Q: A lone proline, in a short loop between helical stretches, marks this site on a type II toxin-antitoxin system RelE/ParE family toxin from Spirosomataceae. The binder is a nanobody, numbered sequentially along its chain.

The target sequence is: MNQAKEVYWSALAKDTYADLLKYLLDNYPSEIAINLDEKVKNLINSLQYFDQLCPPSKVVKNYHKCVINKHNSLIYRINNNHIEIVAFIDNRSDFAY

The starting nanobody is: EVQLLESGGGLVQPGGSLRLSCAASGRTDSIYVMAWFRQAPGKERELVSEIYRSGSTNYADSVKGRFTISRDNSKNTLYLQMNSLKPEDTAVYYCNAIDREDGDINIYWGQGTLVTVSS

Predicted complex (target, then binder):
């Protein structure tokens, strides 16, 4: 039986995720933000068991980039036995990752 | 932190009525929107209705004119009045709340209450 790795969120991940949810709530019915949140939670749960799920970043060593949808990606890295959520980014502005 | 507790589900005949309640407790003063969702067996969860802190409401097309969402701020309780019920309204109904405080967004779910519309 596989053990789930612990997950923690960087300050940047918390801030960029909150900004994303705020944008969706400001511009769309609440269902849009709720559905994104569920998708992100499911993705992170999968990462706890399969830490190589998403491709490595071409820019930063040890970062991985998961495309969430057309507009957004989740950046993570693996530190020993932990998954660190690093940031949520706009796919059009992802050159630093 | 917010806790949500649904009640009022049950078995009802087609054409009947039912009133769902969702009691919110905890830090409820920053709740921005509350909603009812439902999920029928084998189907995806769907929004039924929502009510914003401003009093603005939205309804799914399938329930417009039959369901009414309301909120009692003095009791921190969300209601869904369901009239003219149909078999296709059969689902587990979930209460949802989103709080919005100091740039933080938190999303909360209740455990659900079953509504069965059957002869």
């Amino acid at each position: 039986m596989n053990q789930a790795k612990e997950v923690y969120w960087s300050a940047l991940a918390k801030d960029t995720y909150a900004d994303l949810l705020k944008y969706l709530l400001d511009n769309y019915p609440s269902e849009i933000a709720i559905n994104l949140d569920e998708k992100v939670k499911n993705l992170i749960n999968s990462l706890q068991y399969f830490d190589q799920l998403c491709p490595p970043s071409k820019v930063v060593k040890n970062y991985h980039k998961c495309v969430i949808n057309k507009h957004n990606s989740l950046i993570y890295r693996i530190n020993n036995n932990h998954i660190e959520i690093v940031a949520f980014i706009d796919n059009r502005s992802d050159f630093a990752y | 932190e917010v806790q949500l507790l649904e009640s009022g589900g049950g078995l009802v005949q087609p054409g009947g009525s039912l009133r769902l309640s969702c009691a919110a407790s905890g830090r409820t003063d920053s709740i921005y929107v509350m909603a009812w969702f439902r999920q029928a067996p084998g189907k995806e969860r769907e929004l039924v209705s929502e009510i914003y802190r401003s009093g603005s409401t939205n309804y799914a097309d399938s329930v417009k004119g039959r369901f009414t969402i309301s909120r009692d701020n003095s009791k921190n309780t969300l209601y869904l009045q369901m009239n003219s019920l149909k078999p296709e309204d059969t689902a587990v109904y979930y209460c949802n709340a989103i709080d919005r405080e100091d740039g933080d967004i938190n999303i909360y779910w209740g455990q659900g209450t079953l509504v069965t519309v059957s002869s």

How do the two meet?

A: Every structure and binding outcome here is computed, and none is measured. The binder's framework residues F37, L47 and W109 cover target E31 and I34, while its R45 reaches N35 and E38. CDR2 meets target S30, just after that proline, P29. CDR3 lies along target L21, K22, L25, D26, I34 and D37. This is the first working design, against which a mutant is compared.

Q: What does E50Q+N96Y+R100G do to the nanobody?

A: It is predicted to bind far worse, with no reliable placement on the target. In the working design, E50 of CDR2 hydrogen-bonds to target S30. In CDR3, N96 grazes target I34, and R100 lies against K22 and forms a salt bridge with D26. The mutant removes two charges and adds a bulky ring all at once, so no single substitution can be blamed.

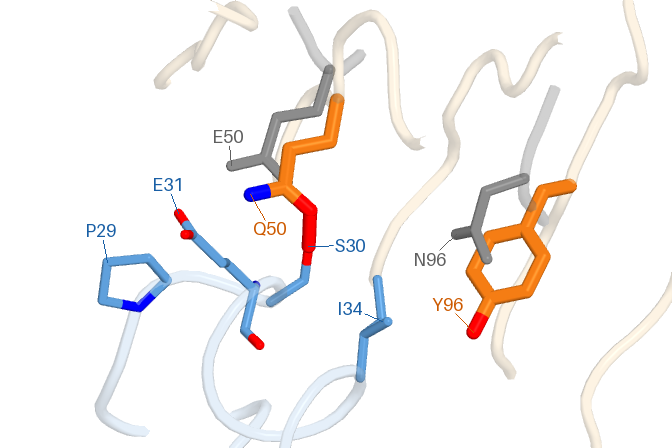
E50Q and N96Y near target P29, S30, E31 and I34, with old side chains in gray, new ones in orange and target residues in blue. In every panel, a dashed line is a polar contact in that particular model; the text follows the consensus of the predictions, so the two can differ.

Q: How about Y52N, in CDR2?

A: The prediction is worse binding, and the pose becomes uncertain. Y52 only brushes the target's Y28, P29 and S30, but its ring may cover that loop in a way the shorter asparagine cannot.

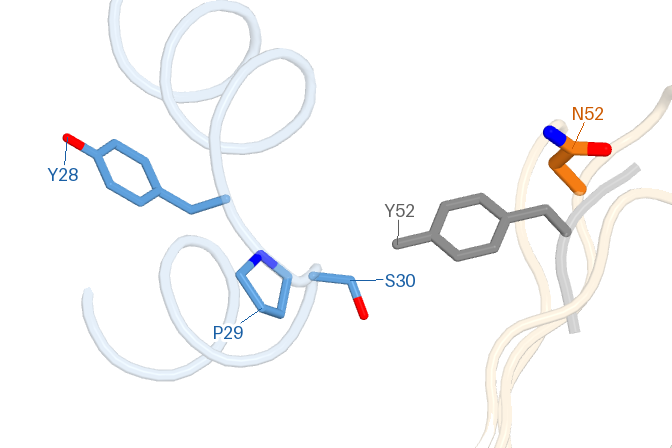
Y52N beside target Y28, P29 and S30.

Q: And G103N, in CDR3?

A: This mutant is predicted to bind far better and becomes the working design. The glycine lightly touches target A18; the asparagine lightly touches both A18 and K22. Elsewhere, binder E50 now rests against target P29. These modest changes hardly explain so large a gain, though replacing a flexible glycine may steady CDR3.

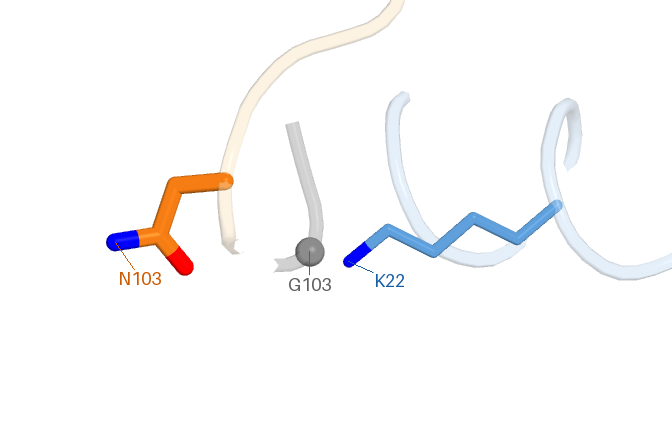
G103N beside target K22.

Q: What comes of S54D, in CDR2?

A: Predicted binding is about the same, and the substitution is not kept. Neither serine nor aspartate makes a lasting contact with the target, so the added charge probably faces solvent.

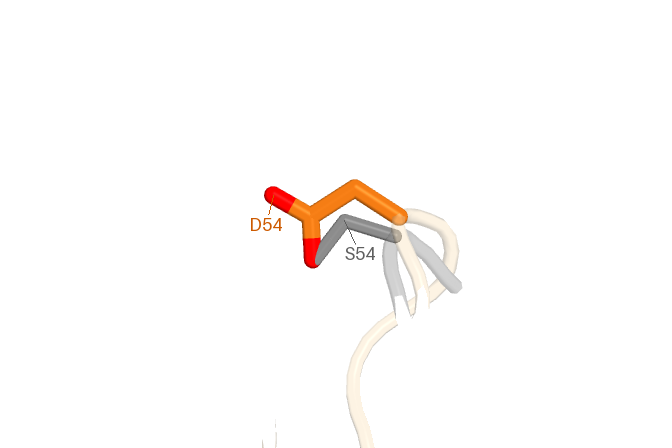
S54D, with no target residue near enough to draw.

Q: What if the charge is reversed with E50R?

A: The nanobody is predicted to bind far worse, and no dependable pose emerges. E50 sits against target P29 and hydrogen-bonds to S30, including its backbone. A carboxylate can accept hydrogen bonds from a serine hydroxyl and a backbone amide, whereas arginine is longer and donates them, a likely mismatch.

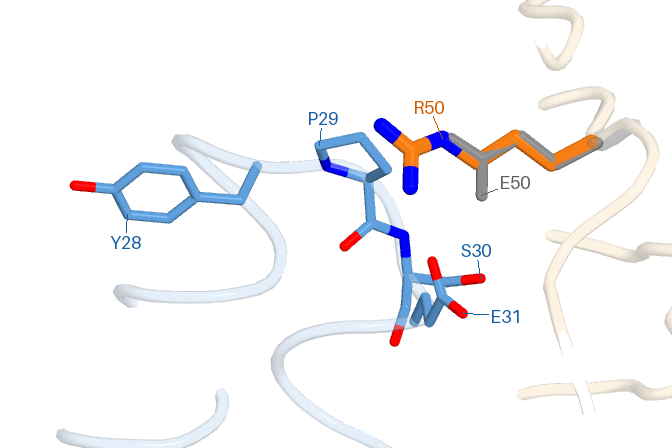
E50R, overlaid on the working design's pose, with target Y28, P29, S30 and E31.

Q: How does V33L, in CDR1, fare?

A: Far worse binding is predicted. Leucine skims target S30 just as valine does, but the neighbouring contacts shift. Binder E50 loses target P29 and its bond to the S30 backbone, and R100 no longer lies against K22, although I107 gains a backbone hydrogen bond with target K41. Leucine branches farther from the backbone than valine, and that shape may nudge the target loop away from E50.

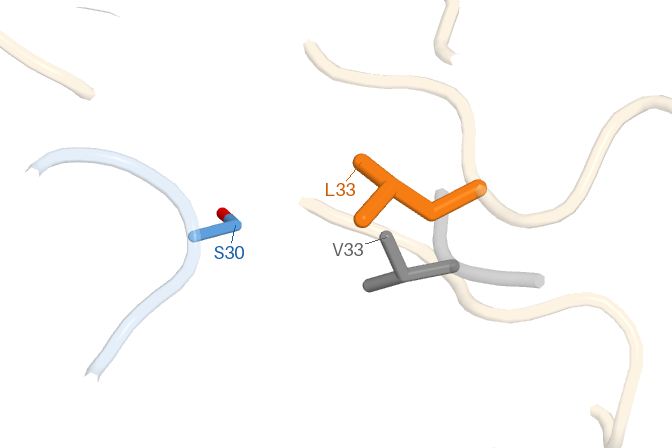
V33L next to target S30.

Q: What about E50W?

A: It is predicted to bind far worse, and the complex cannot be placed with confidence. Tryptophan could in principle stack on target P29, but it cannot accept hydrogen bonds from S30 as glutamate does, and its ring may be too large for the space.

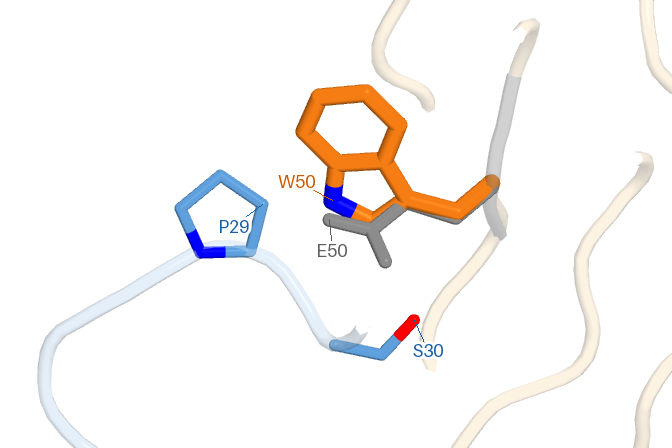
E50W, overlaid on the working design's pose, with target P29 and S30.

Q: What happens with A35Y+E50V+I107K?

A: Binding is predicted to be far worse, again without a trustworthy pose. A35 of CDR1 just reaches target S30, so tyrosine may crowd it. Valine gives up the hydrogen bonds of E50. I107 of CDR3 lies on target I34 and D37, where lysine might pair with the aspartate but would put a charge beside the isoleucine. These effects cannot be separated.

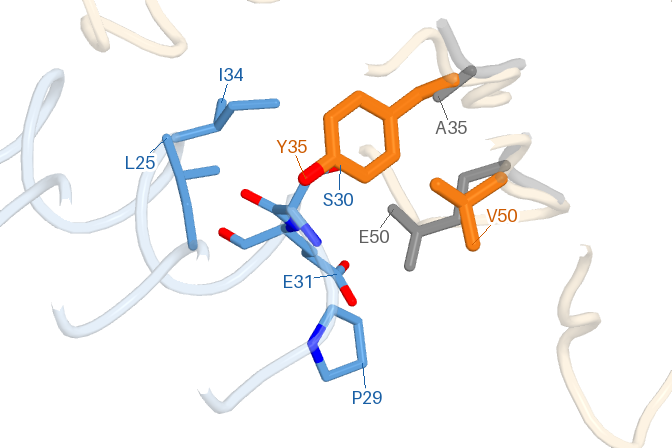
E50V and A35Y, overlaid on the working design's pose, with target L25, P29, S30, E31 and I34.

Q: What does N103L do in CDR3?

A: This one is predicted to bind worse, so asparagine stays. Both side chains make only glancing contact with target A18 and K22, which leaves the drop unexplained. A polar group may simply suit this spot beside a lysine better than a hydrophobic one.

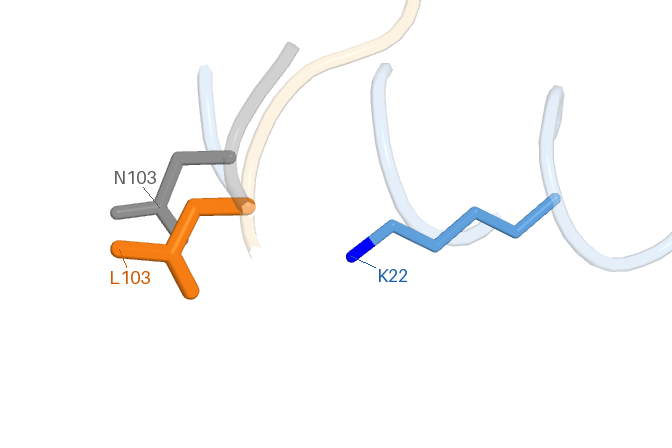
N103L beside target K22.

Q: And V33I+R100I+E101D, spanning CDR1 and CDR3?

A: The mutant is predicted to bind better, and all three substitutions enter the working design. Where V33 only skims target S30, I33 packs against both L25 and S30. I100 gives up arginine's salt bridge with target D26 and merely brushes K22 and L25, but it also removes a positive charge from beside K22. D101 loses the faint touch E101 has on that lysine.

New hydrogen bonds link binder Y32 to target D26, Y52 to the L25 backbone, and N103 to D15, while binder I105 slips off L25. Isoleucine keeps valine's branch next to the backbone, which may be why it fits at 33 where leucine does not. Still, the credit belongs to the set.

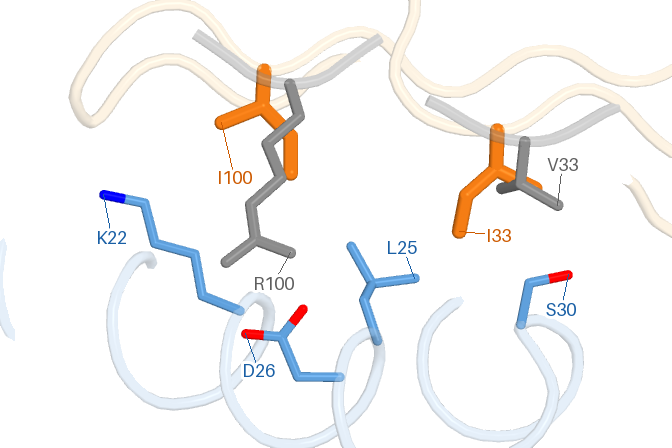
R100I and V33I with target K22, L25, D26 and S30.

Q: How does D102W+N103Y+I105F, all in CDR3, turn out?

A: The prediction is for far worse binding. D102 has a backbone hydrogen bond with target K22, whereas W102 only grazes A18. N103 bonds to target D15 and K22 and rests on A18, whereas Y103 lies against K14 instead. F105 keeps the contacts of I105 with target A18, L21 and K22 and adds L25. Binder Y32 also gains packing on K22 and L25, and Y52 on L25. More packing evidently need not help: three large rings may distort the loop, though none is tested alone.

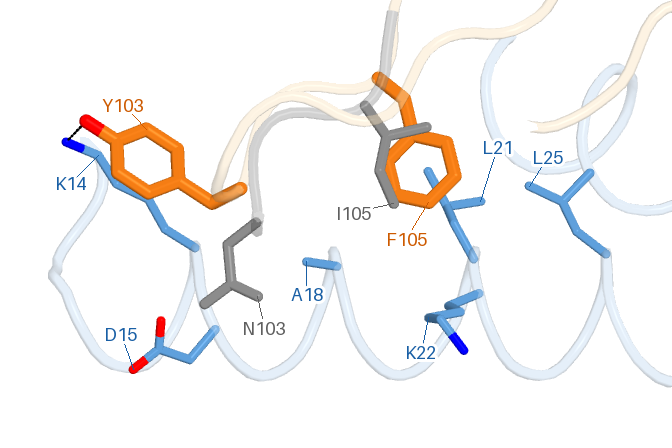
I105F and N103Y with target K14, D15, A18, L21, K22 and L25.

Q: What about M34L, in CDR1?

A: It is predicted to bind about as well, and is not adopted. Neither residue holds a contact with the target, and this position usually points into a nanobody's core. Neighbouring I33 loses its packing on target L25 at no evident cost.

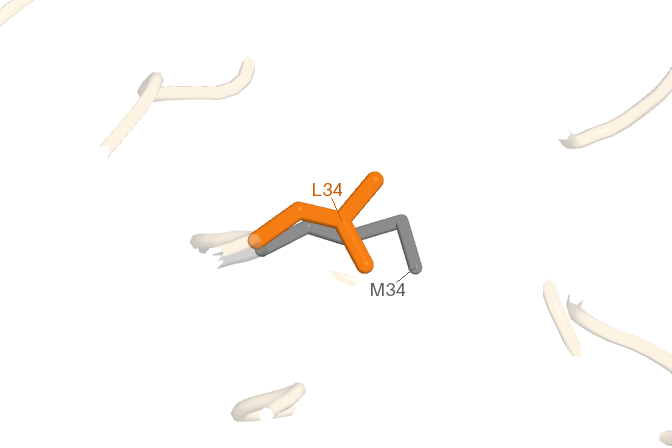
M34L, with no target residue within drawing range.

Q: And D29G, also in CDR1?

A: Predicted binding hardly changes, so D29 stays. Aspartate and glycine both lack a steady partner on the target, which probably explains why the lost charge and added flexibility matter little.

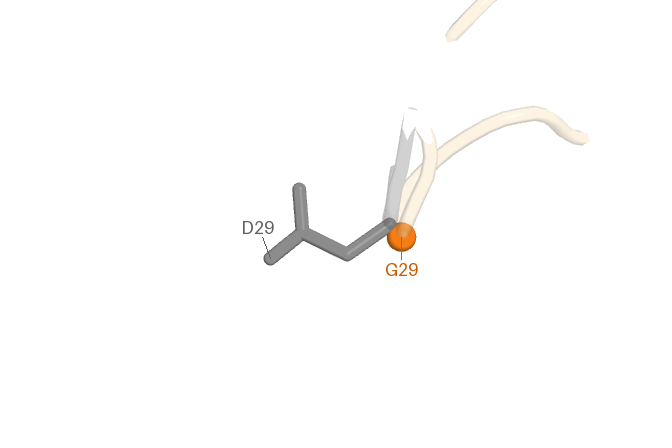
D29G, with no target residue close enough to show.

Q: What does R53D do in CDR2?

A: The mutant comes out about level in predicted binding and is not carried forward. Neither charge engages the target at this position. Over in CDR3, the hydrogen bonds from D102 and N103 to target K22 disappear, which suggests they are dispensable.

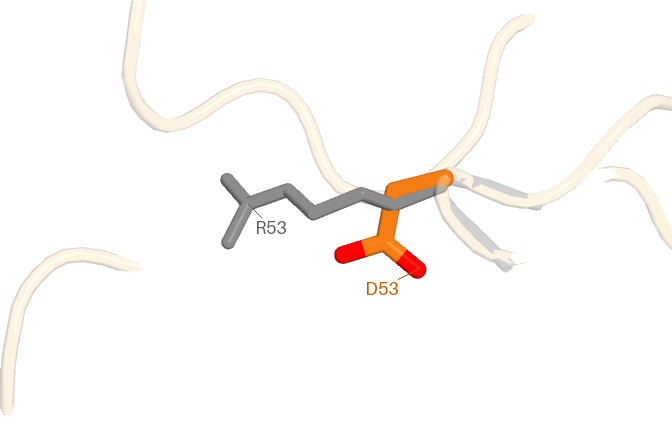
R53D, with no target residue near enough to appear.

Q: What is the result of A35V+N96D+D102L?

A: It is predicted to bind far worse, with no convincing pose. A35 and N96 lightly touch target S30 and I34 respectively, and D102 bonds to K22 through its backbone. Valine may crowd the first spot, and aspartate may bury a charge at the second. Leucine could in principle keep the backbone bond, but which substitution does the harm is unresolved.

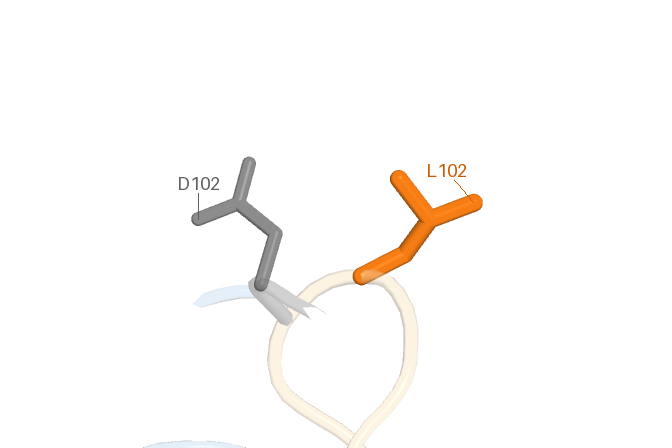
D102L, overlaid on the working design's pose, with no target residue near enough to draw.

Q: How about E50I?

A: Far worse binding is predicted, and the pose is unreliable. Isoleucine might offer target P29 a hydrophobic surface, but its side chain cannot hydrogen-bond to S30. Together with arginine and tryptophan, this suggests that the loop needs an acceptor with glutamate's size and reach.

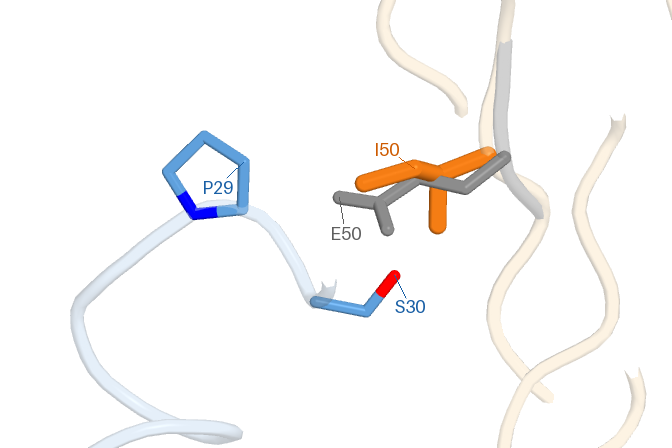
E50I, overlaid on the working design's pose, with target P29 and S30.

Q: And D99T+N103D+D104I, in CDR3?

A: Predicted binding stays about the same, and the working design is unchanged. Positions 99 and 104 have no stable target contact before or after. D103 loses asparagine's bonds to target D15 and K22 and only brushes A18. Binder D102 also loses its bond to K22, and I105 trades target A18 for L25, while Y32 gains packing on K22. The new packing may offset the lost bonds.

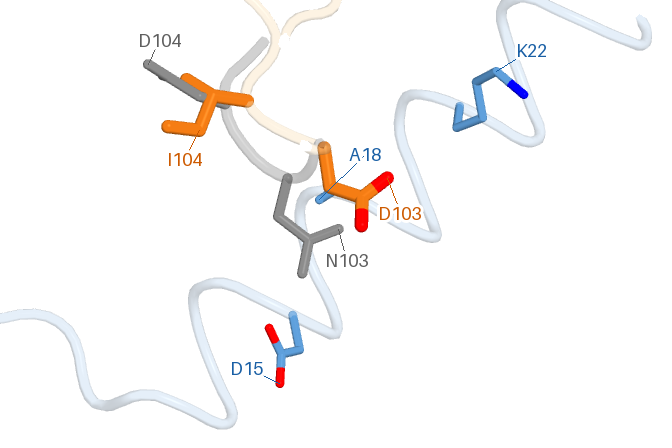
N103D and D104I with target D15, A18 and K22.

Q: Which design is best overall?

A: The one carrying V33I+R100I+E101D+G103N. It is predicted to bind far better than the starting nanobody, with a confidently modelled interface.

Its sequence is: EVQLLESGGGLVQPGGSLRLSCAASGRTDSIYIMAWFRQAPGKERELVSEIYRSGSTNYADSVKGRFTISRDNSKNTLYLQMNSLKPEDTAVYYCNAIDIDDNDINIYWGQGTLVTVSS

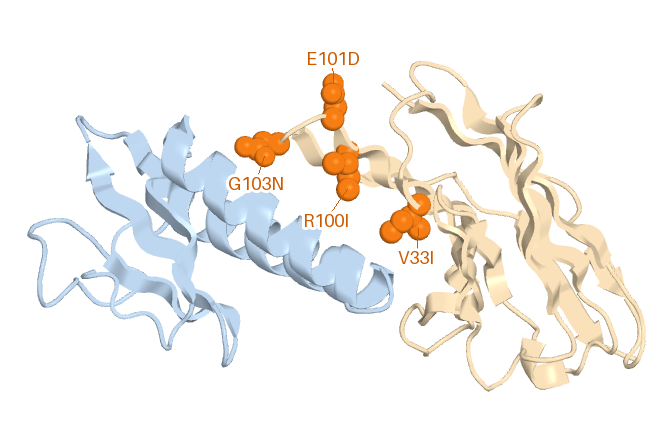
The whole final complex, with the target in pale blue, the binder in pale orange and side chains that differ from the start as orange spheres.

Q: So what does this target want from a binder?

A: The predictions favor glutamate at binder position 50, against target P29 and bonded to S30. Every mutant that replaces it is predicted to bind far worse, although glutamine and valine appear only in combinations. Around it they favor tyrosine at 52 and a residue branched near the backbone at 33, valine or isoleucine. Position 103 does best with a small polar side chain: asparagine beats glycine and leucine, and aspartate is tolerated in combination.

The modelled interface also rests on hydrophobic binder residues, with F37, I98, I107 and W109 around target I34, and I33, I98 and I105 along L21 and L25. Binder L47 meets target E31, R45 pairs with N35 and E38, and Y32 bonds to D26, though most of these go untested.

The predictions argue against leucine at 33 and a cluster of large aromatics at 102, 103 and 105. Changes at 35 and 96 deserve caution, since they occur only in combinations predicted to bind far worse. The substitutions tried at 29, 34, 53 and 54, which make no steady contact with the target, offer no predicted gain.